Side-chain replacements in a nanobody against a DUF5672 domain-containing protein

An aspartate in a target loop, hydrogen-bonded by two serines of the starting nanobody, is the most distinctive residue of this largely nonpolar site. The target is a DUF5672 domain-containing protein from Adineta steineri, and the sequence may cover only one domain. All structures and binding changes described here come from computation, and none is measured at the bench.

Target sequence: MSTIKPIVTDYYPNIAVLVEFCTTDLIVTVVHNVNDHILSTWSIQIFHEKDNQYFIRNSTLAPLILSGKIILTYMNVVHGKNETNTLLTDLKFWQRVRGEKIFFFQIDSIMCRNSPHKITDYFQYDYIGYVDNGGFSLRSRNETLALLALRPYNKQMPEDVWYGLNLRQVNGLVAPVHIAKTFAVESLYYERPLGVHQFNLLCSVREKLFQTCSESRMAMFEKCK

Starting nanobody: QVQLVESGGGLVQPGGSLRLSCAASGFTFEDSFMNWYRQVPGQGLEWVTSISLSGKTYYADSVKGRFTVSRDNPKSTVSLQMNSLKPEDTGVYYCMAVLYYDEPSQHWGQGTQVTVSS

Numbering is sequential along each chain, so nanobody positions follow no antibody scheme. At the start, the binder's CDR2 holds that aspartate, target Asp132, through Ser52 and Ser54. CDR1 meets target Met157, Pro158, Val161 and Val177, while CDR3 lies along the target helix bearing Val161, Gly164, Leu165 and Arg168. Each design is made from the best design so far and compared with it.

1. Three CDR3 replacements, tyrosine 100 to aspartate, tyrosine 101 to serine and aspartate 102 to serine, are predicted to leave the binder less able to bind. Tyr100 originally rests on target Val161, Gly164 and Leu165, while Tyr101 covers Val177 and hydrogen-bonds to the Val131 backbone. The variant cannot be placed reliably, so its contacts are unknown. Losing both rings may matter, but no replacement is isolated.

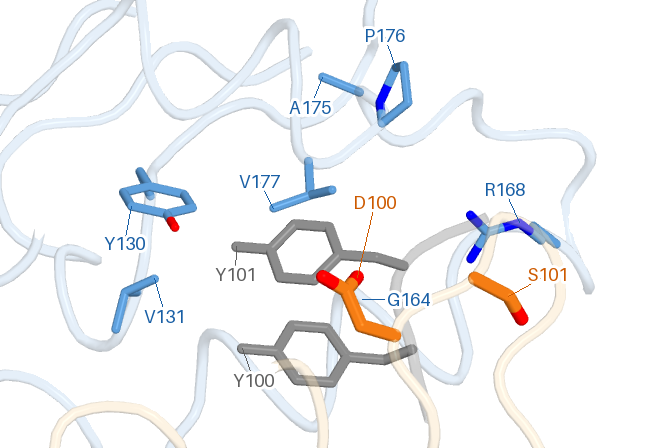
Tyrosine 100 to aspartate and tyrosine 101 to serine, overlaid on the earlier pose near target Val131, Gly164 and Val177, with old side chains gray, new ones orange and target residues blue. The close-ups each come from a single predicted structure, whose polar contacts are dashed; the text follows the consensus of the predictions, so the two can differ.

2. When aspartate 31 to tyrosine is introduced in CDR1, predicted binding improves. The aspartate lies against target Val177, whereas the tyrosine also reaches Leu188. A ring probably suits these nonpolar neighbors better than a carboxylate does, although binder Tyr100 slips off target Leu165. Tyr31 is carried forward.

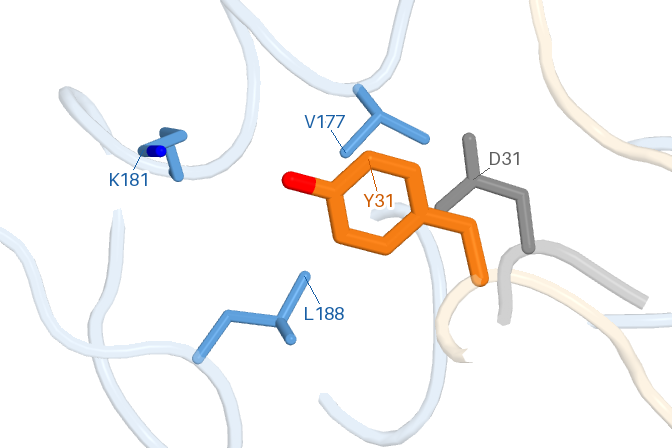
Aspartate 31 to tyrosine, with target Val177, Lys181 and Leu188.

3. Serine 52 to arginine, in CDR2, brings a large rise in modelled affinity. The serine offers a hydrogen bond to target Asp132. The arginine lies against Asp132 and Pro158 and forms salt bridges with both Asp132 and Asp160. Its length and positive charge appear well matched to this acidic pair, and Arg52 is retained.

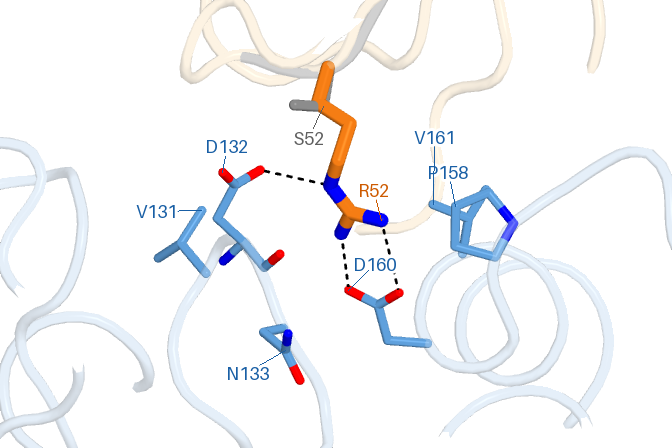
Serine 52 to arginine, with target Asp132, Pro158 and Asp160.

4. For tyrosine 58 to arginine, aspartate 102 to tryptophan and serine 105 to threonine together, the prediction is a steep decline. CDR2 position 58 trades packing against target Pro158 for a hydrogen bond to the Lys155 backbone. CDR3 position 102 gives up hydrogen bonds with target Arg168 and Val177 and contact with Pro176, resting on His178 instead. Position 105 only grazes target Leu165 in either form. This design cannot apportion the loss, and it is discarded.

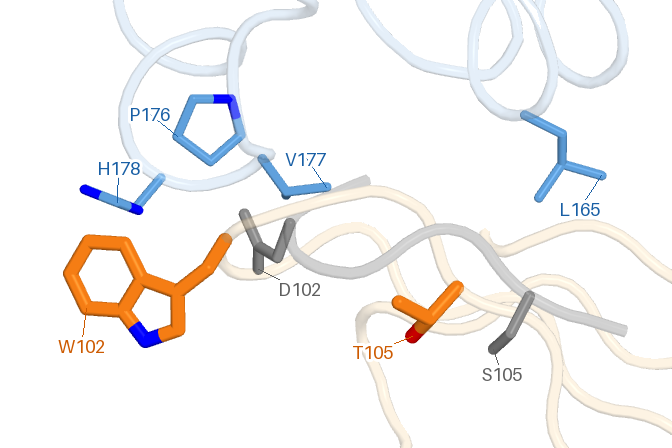
Aspartate 102 to tryptophan and serine 105 to threonine, with target Leu165, Pro176 and His178.

5. Combining phenylalanine 33 to leucine, tyrosine 100 to arginine and tyrosine 101 to histidine greatly weakens computed affinity. In CDR1, Phe33 spans target Met157, Pro158 and Val161, but leucine reaches only Val161. Arg100 leaves the helix for a backbone hydrogen bond with target Val177, and His101 loses the packing against Val131 and Val177. Reduced nonpolar coverage is a plausible joint cause.

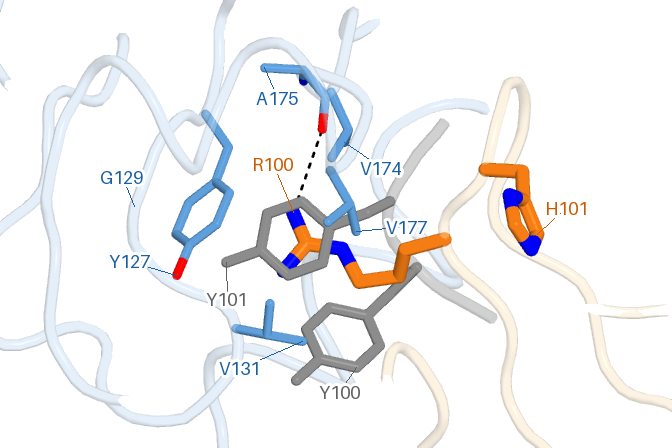
Tyrosine 100 to arginine and tyrosine 101 to histidine, with the old binder overlaid on the new pose near target Val131, Val174 and Val177.

6. Under phenylalanine 33 to histidine, tyrosine 101 to glutamate and serine 105 to threonine, expected affinity moves sharply downward. His33 keeps only target Val161, and Glu101 loses the tyrosine's hold on Val131 and Val177. Thr105 remains marginal to the interface. A new salt bridge from binder Glu103 to target Arg168 apparently does not compensate, and the individual effects remain unresolved.

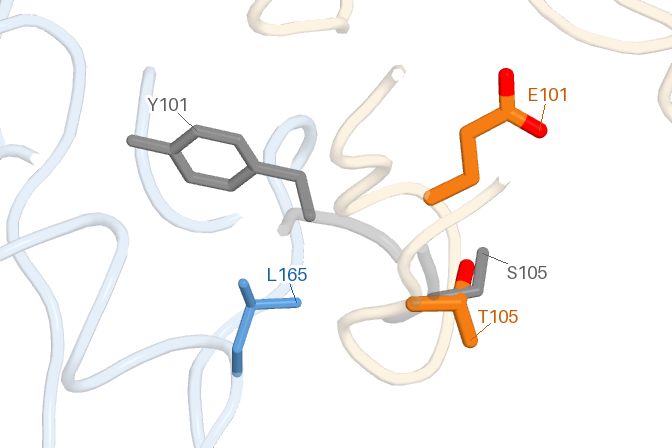
Tyrosine 101 to glutamate and serine 105 to threonine, with the old binder overlaid on the new pose near target Leu165.

7. Serine 105 to threonine alone is predicted to leave the binder far less able to bind. Both residues scarcely reach target Leu165, so direct contacts do not explain the result. Elsewhere some contacts appear, but binder Phe33, Val98 and Tyr101 lose target Met157, Val161 and Val177, respectively. The branched side chain may alter how CDR3 sits. This replacement could by itself account for the losses in designs 4 and 6.

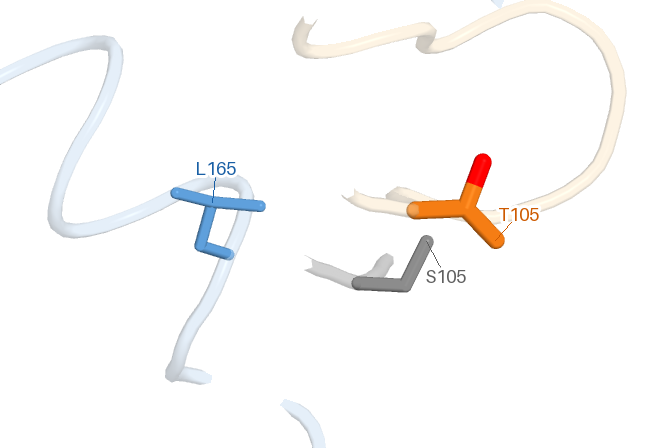
Serine 105 to threonine, with target Leu165.

8. When leucine 53 to tyrosine, tyrosine 100 to methionine and tyrosine 101 to leucine are introduced, modelled binding is much weakened. Leu53 in CDR2 sits against target Val131 and Leu188, whereas tyrosine only brushes Leu188. Met100 keeps target Gly164 and gains Tyr130 but releases Val161 and Leu165. Leu101 loses target Val131 and Val177. With contacts lost at all three positions, none can be singled out.

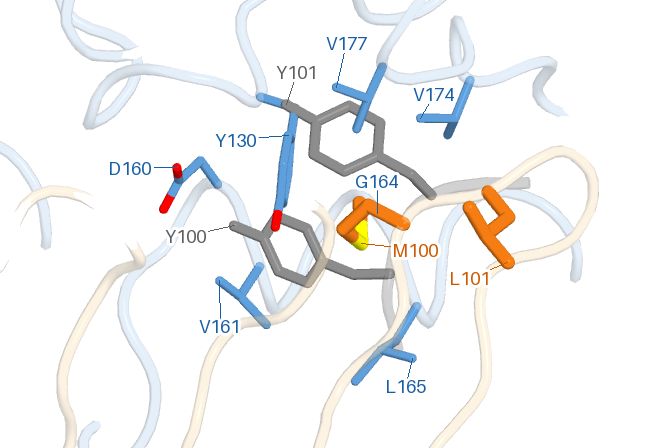
Tyrosine 100 to methionine and tyrosine 101 to leucine, with target Tyr130, Gly164 and Val177.

9. Tyrosine 58 to arginine alone leaves predicted affinity about level. Packing against target Pro158 gives way to hydrogen bonds with the backbone of Lys155 and Gln156, and binder Lys56 gains a salt bridge with target Glu186. The exchange appears even, making this replacement an unlikely sole cause of the decline in design 4. Tyr58 stays.

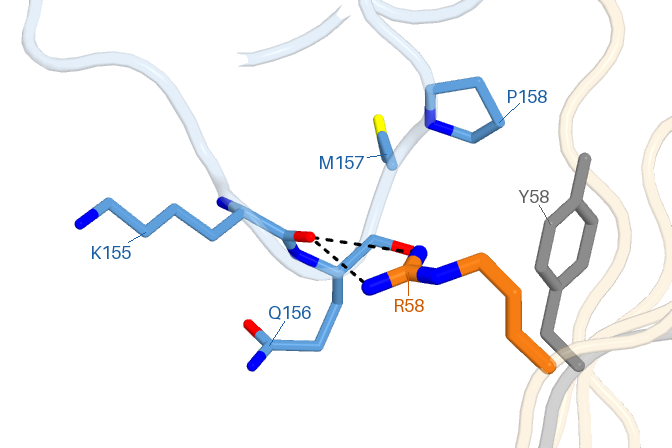
Tyrosine 58 to arginine, with target Lys155, Gln156 and Pro158.

10. For tyrosine 100 to methionine, proline 104 to tryptophan and glutamine 106 to glutamate, all in CDR3, the prediction is an improvement over the best design so far. The pose shifts. Pro104 touches target Leu165 and Arg168, whereas Trp104 covers Val161, Gly164, Leu165 and Val174 and hydrogen-bonds with Arg168 and the Ala175 backbone. Met100 leaves that helix to lie against target Val177, and both it and Tyr101 form backbone-to-backbone hydrogen bonds with that valine. Glu106 largely withdraws from target Leu165.

The tryptophan seems to take over the surface that Tyr100 vacates, where a glycine leaves room for a broad ring. The gain nevertheless belongs to the set, and all three replacements are carried forward.

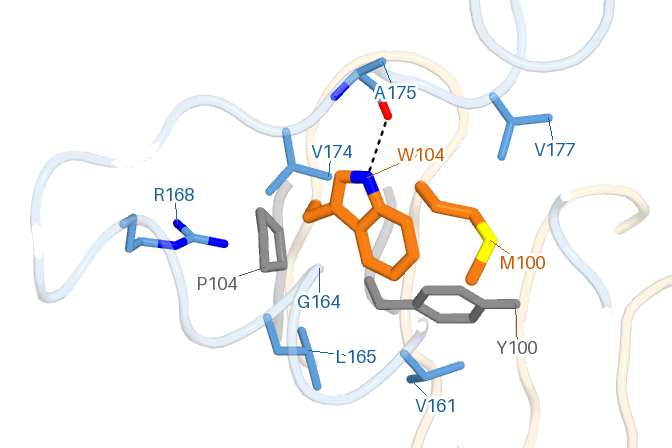
Proline 104 to tryptophan and tyrosine 100 to methionine, with target Val161, Gly164, Leu165, Val174 and Val177.

11. Tyrosine 101 to aspartate leaves computed affinity much as it is. The position loses its backbone hydrogen bond with target Val177 and its packing against His178, while binder Glu103 gains a salt bridge with target Arg168. That gain may offset the loss. The ring appears dispensable in this pose, but Tyr101 stays.

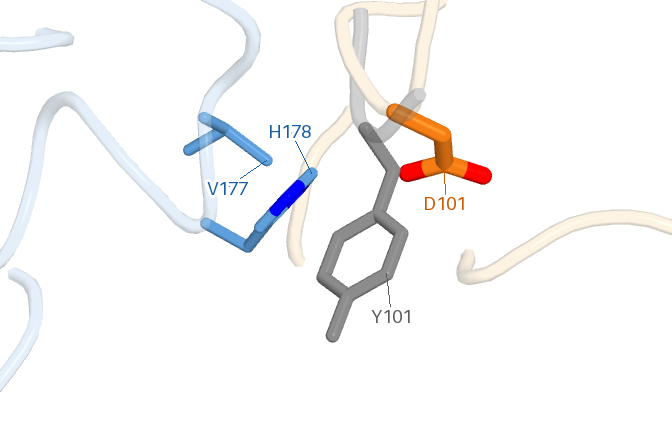
Tyrosine 101 to aspartate, with target Val177 and His178.

12. Under aspartate 102 to tryptophan, expected affinity hardly moves. The aspartate now only skims target Pro176 and His178, and the tryptophan settles against His178. Binder Tyr101 gains a hydrogen bond to target Lys181, but Tyr31 loses Val177 and Arg52 loses its bond to the Asp132 backbone. Gains and losses may cancel, and Asp102 is kept.

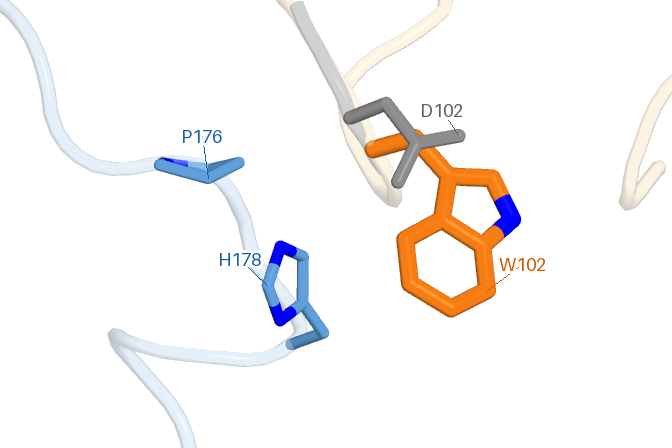
Aspartate 102 to tryptophan, with target Pro176 and His178.

13. The glutamate 103 to threonine variant is predicted to bind about as well as the best design so far. Neither side chain at this CDR3 position makes a lasting target contact, which suggests that the charge contributes little in this pose. The replacement is not adopted.

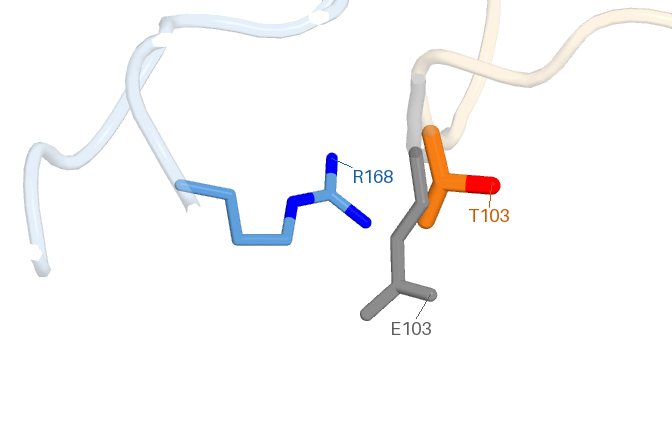
Glutamate 103 to threonine, with target Arg168.

14. When lysine 56 to histidine is introduced in CDR2, modelled binding is essentially unchanged. The lysine pairs with target Glu186 in the starting design, but by now it has no stable partner, and histidine finds none either. There is presumably little to lose here. Lys56 remains.

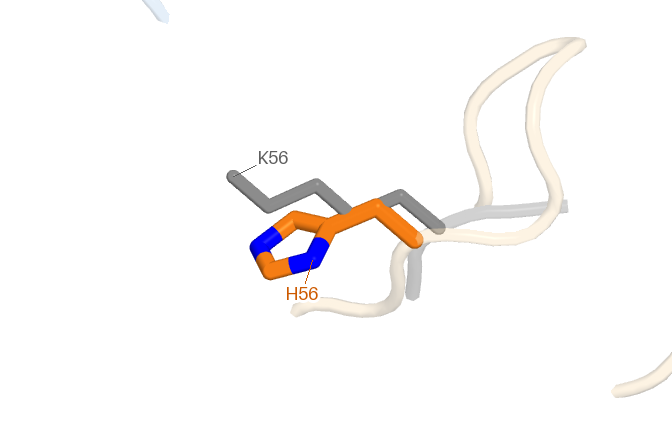
Lysine 56 to histidine, with no target residue near enough to be drawn.

15. Methionine 100 to leucine lowers predicted affinity. Leucine keeps the packing and backbone hydrogen bond with target Val177 and adds contact with Val131, but neighboring binder Tyr101 loses its own backbone bond to Val177. The branched side chain may fit this stretch less easily than flexible methionine. Design 11 loses the same bond without penalty, however, so the contacts are an incomplete explanation.

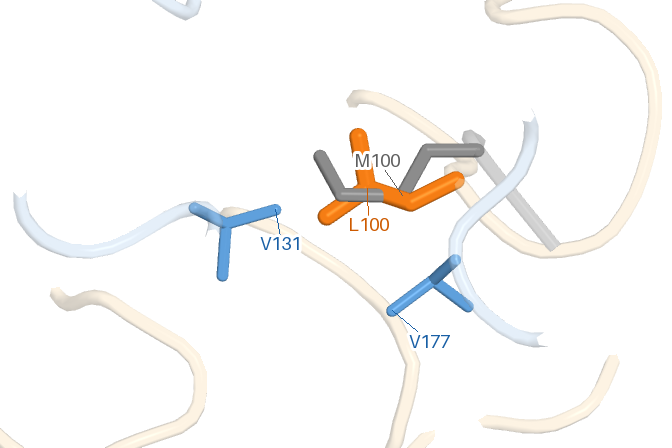
Methionine 100 to leucine, with target Val131 and Val177.

16. For phenylalanine 33 to leucine, leucine 53 to serine and aspartate 102 to isoleucine, the computed outcome is a large decline. Leu33 loses target Pro158 and scarcely reaches Val161, and Ser53 loses Val131. Ile102 gains a backbone hydrogen bond to target His178, while binder Arg52 and Val98 lose their packing against target Pro158 and Val161, respectively. Shrinking two nonpolar side chains probably loosens the interface, although neither is tested alone.

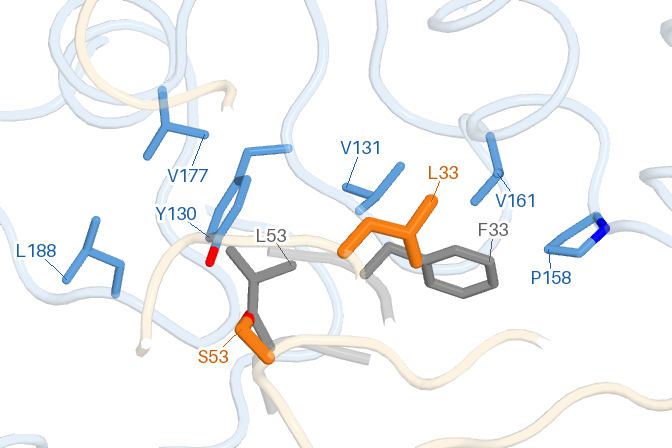
Leucine 53 to serine and phenylalanine 33 to leucine, with target Val131, Pro158 and Val161.

The best design overall is design 10, which carries Tyr31, Arg52, Met100, Trp104 and Glu106. Its interface is modelled with confidence, and it is predicted to bind far better than the starting nanobody.

Final sequence: QVQLVESGGGLVQPGGSLRLSCAASGFTFEYSFMNWYRQVPGQGLEWVTSIRLSGKTYYADSVKGRFTVSRDNPKSTVSLQMNSLKPEDTGVYYCMAVLMYDEWSEHWGQGTQVTVSS

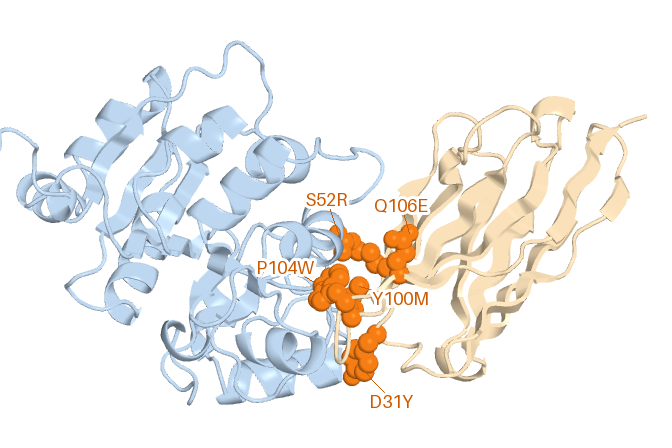
The final complex, with the target pale blue, the binder pale orange and side chains that differ from the start shown as orange spheres.

The predictions favor a binder that covers this target's nonpolar patches and supplies a long, positive side chain to its acidic pair. Arginine at binder position 52, reaching target Asp132 and Asp160, gives the largest gain from a single replacement. An aromatic ring at position 31 suits target Val177 and Leu188. In CDR3, the favored combination places tryptophan at 104 over the target helix around Gly164 and flexible methionine at 100 against Val177, together with glutamate at 106.

The predictions also favor keeping binder Phe33 against target Pro158 and Val161, and Leu53 against Val131, although these positions change only alongside others. Binder positions 56, 58, 101, 102 and 103 each tolerate the replacement tested singly, without gain. The replacements to avoid are leucine for methionine at position 100 and, above all, threonine for serine at 105, which carries a large predicted cost despite hardly meeting the target.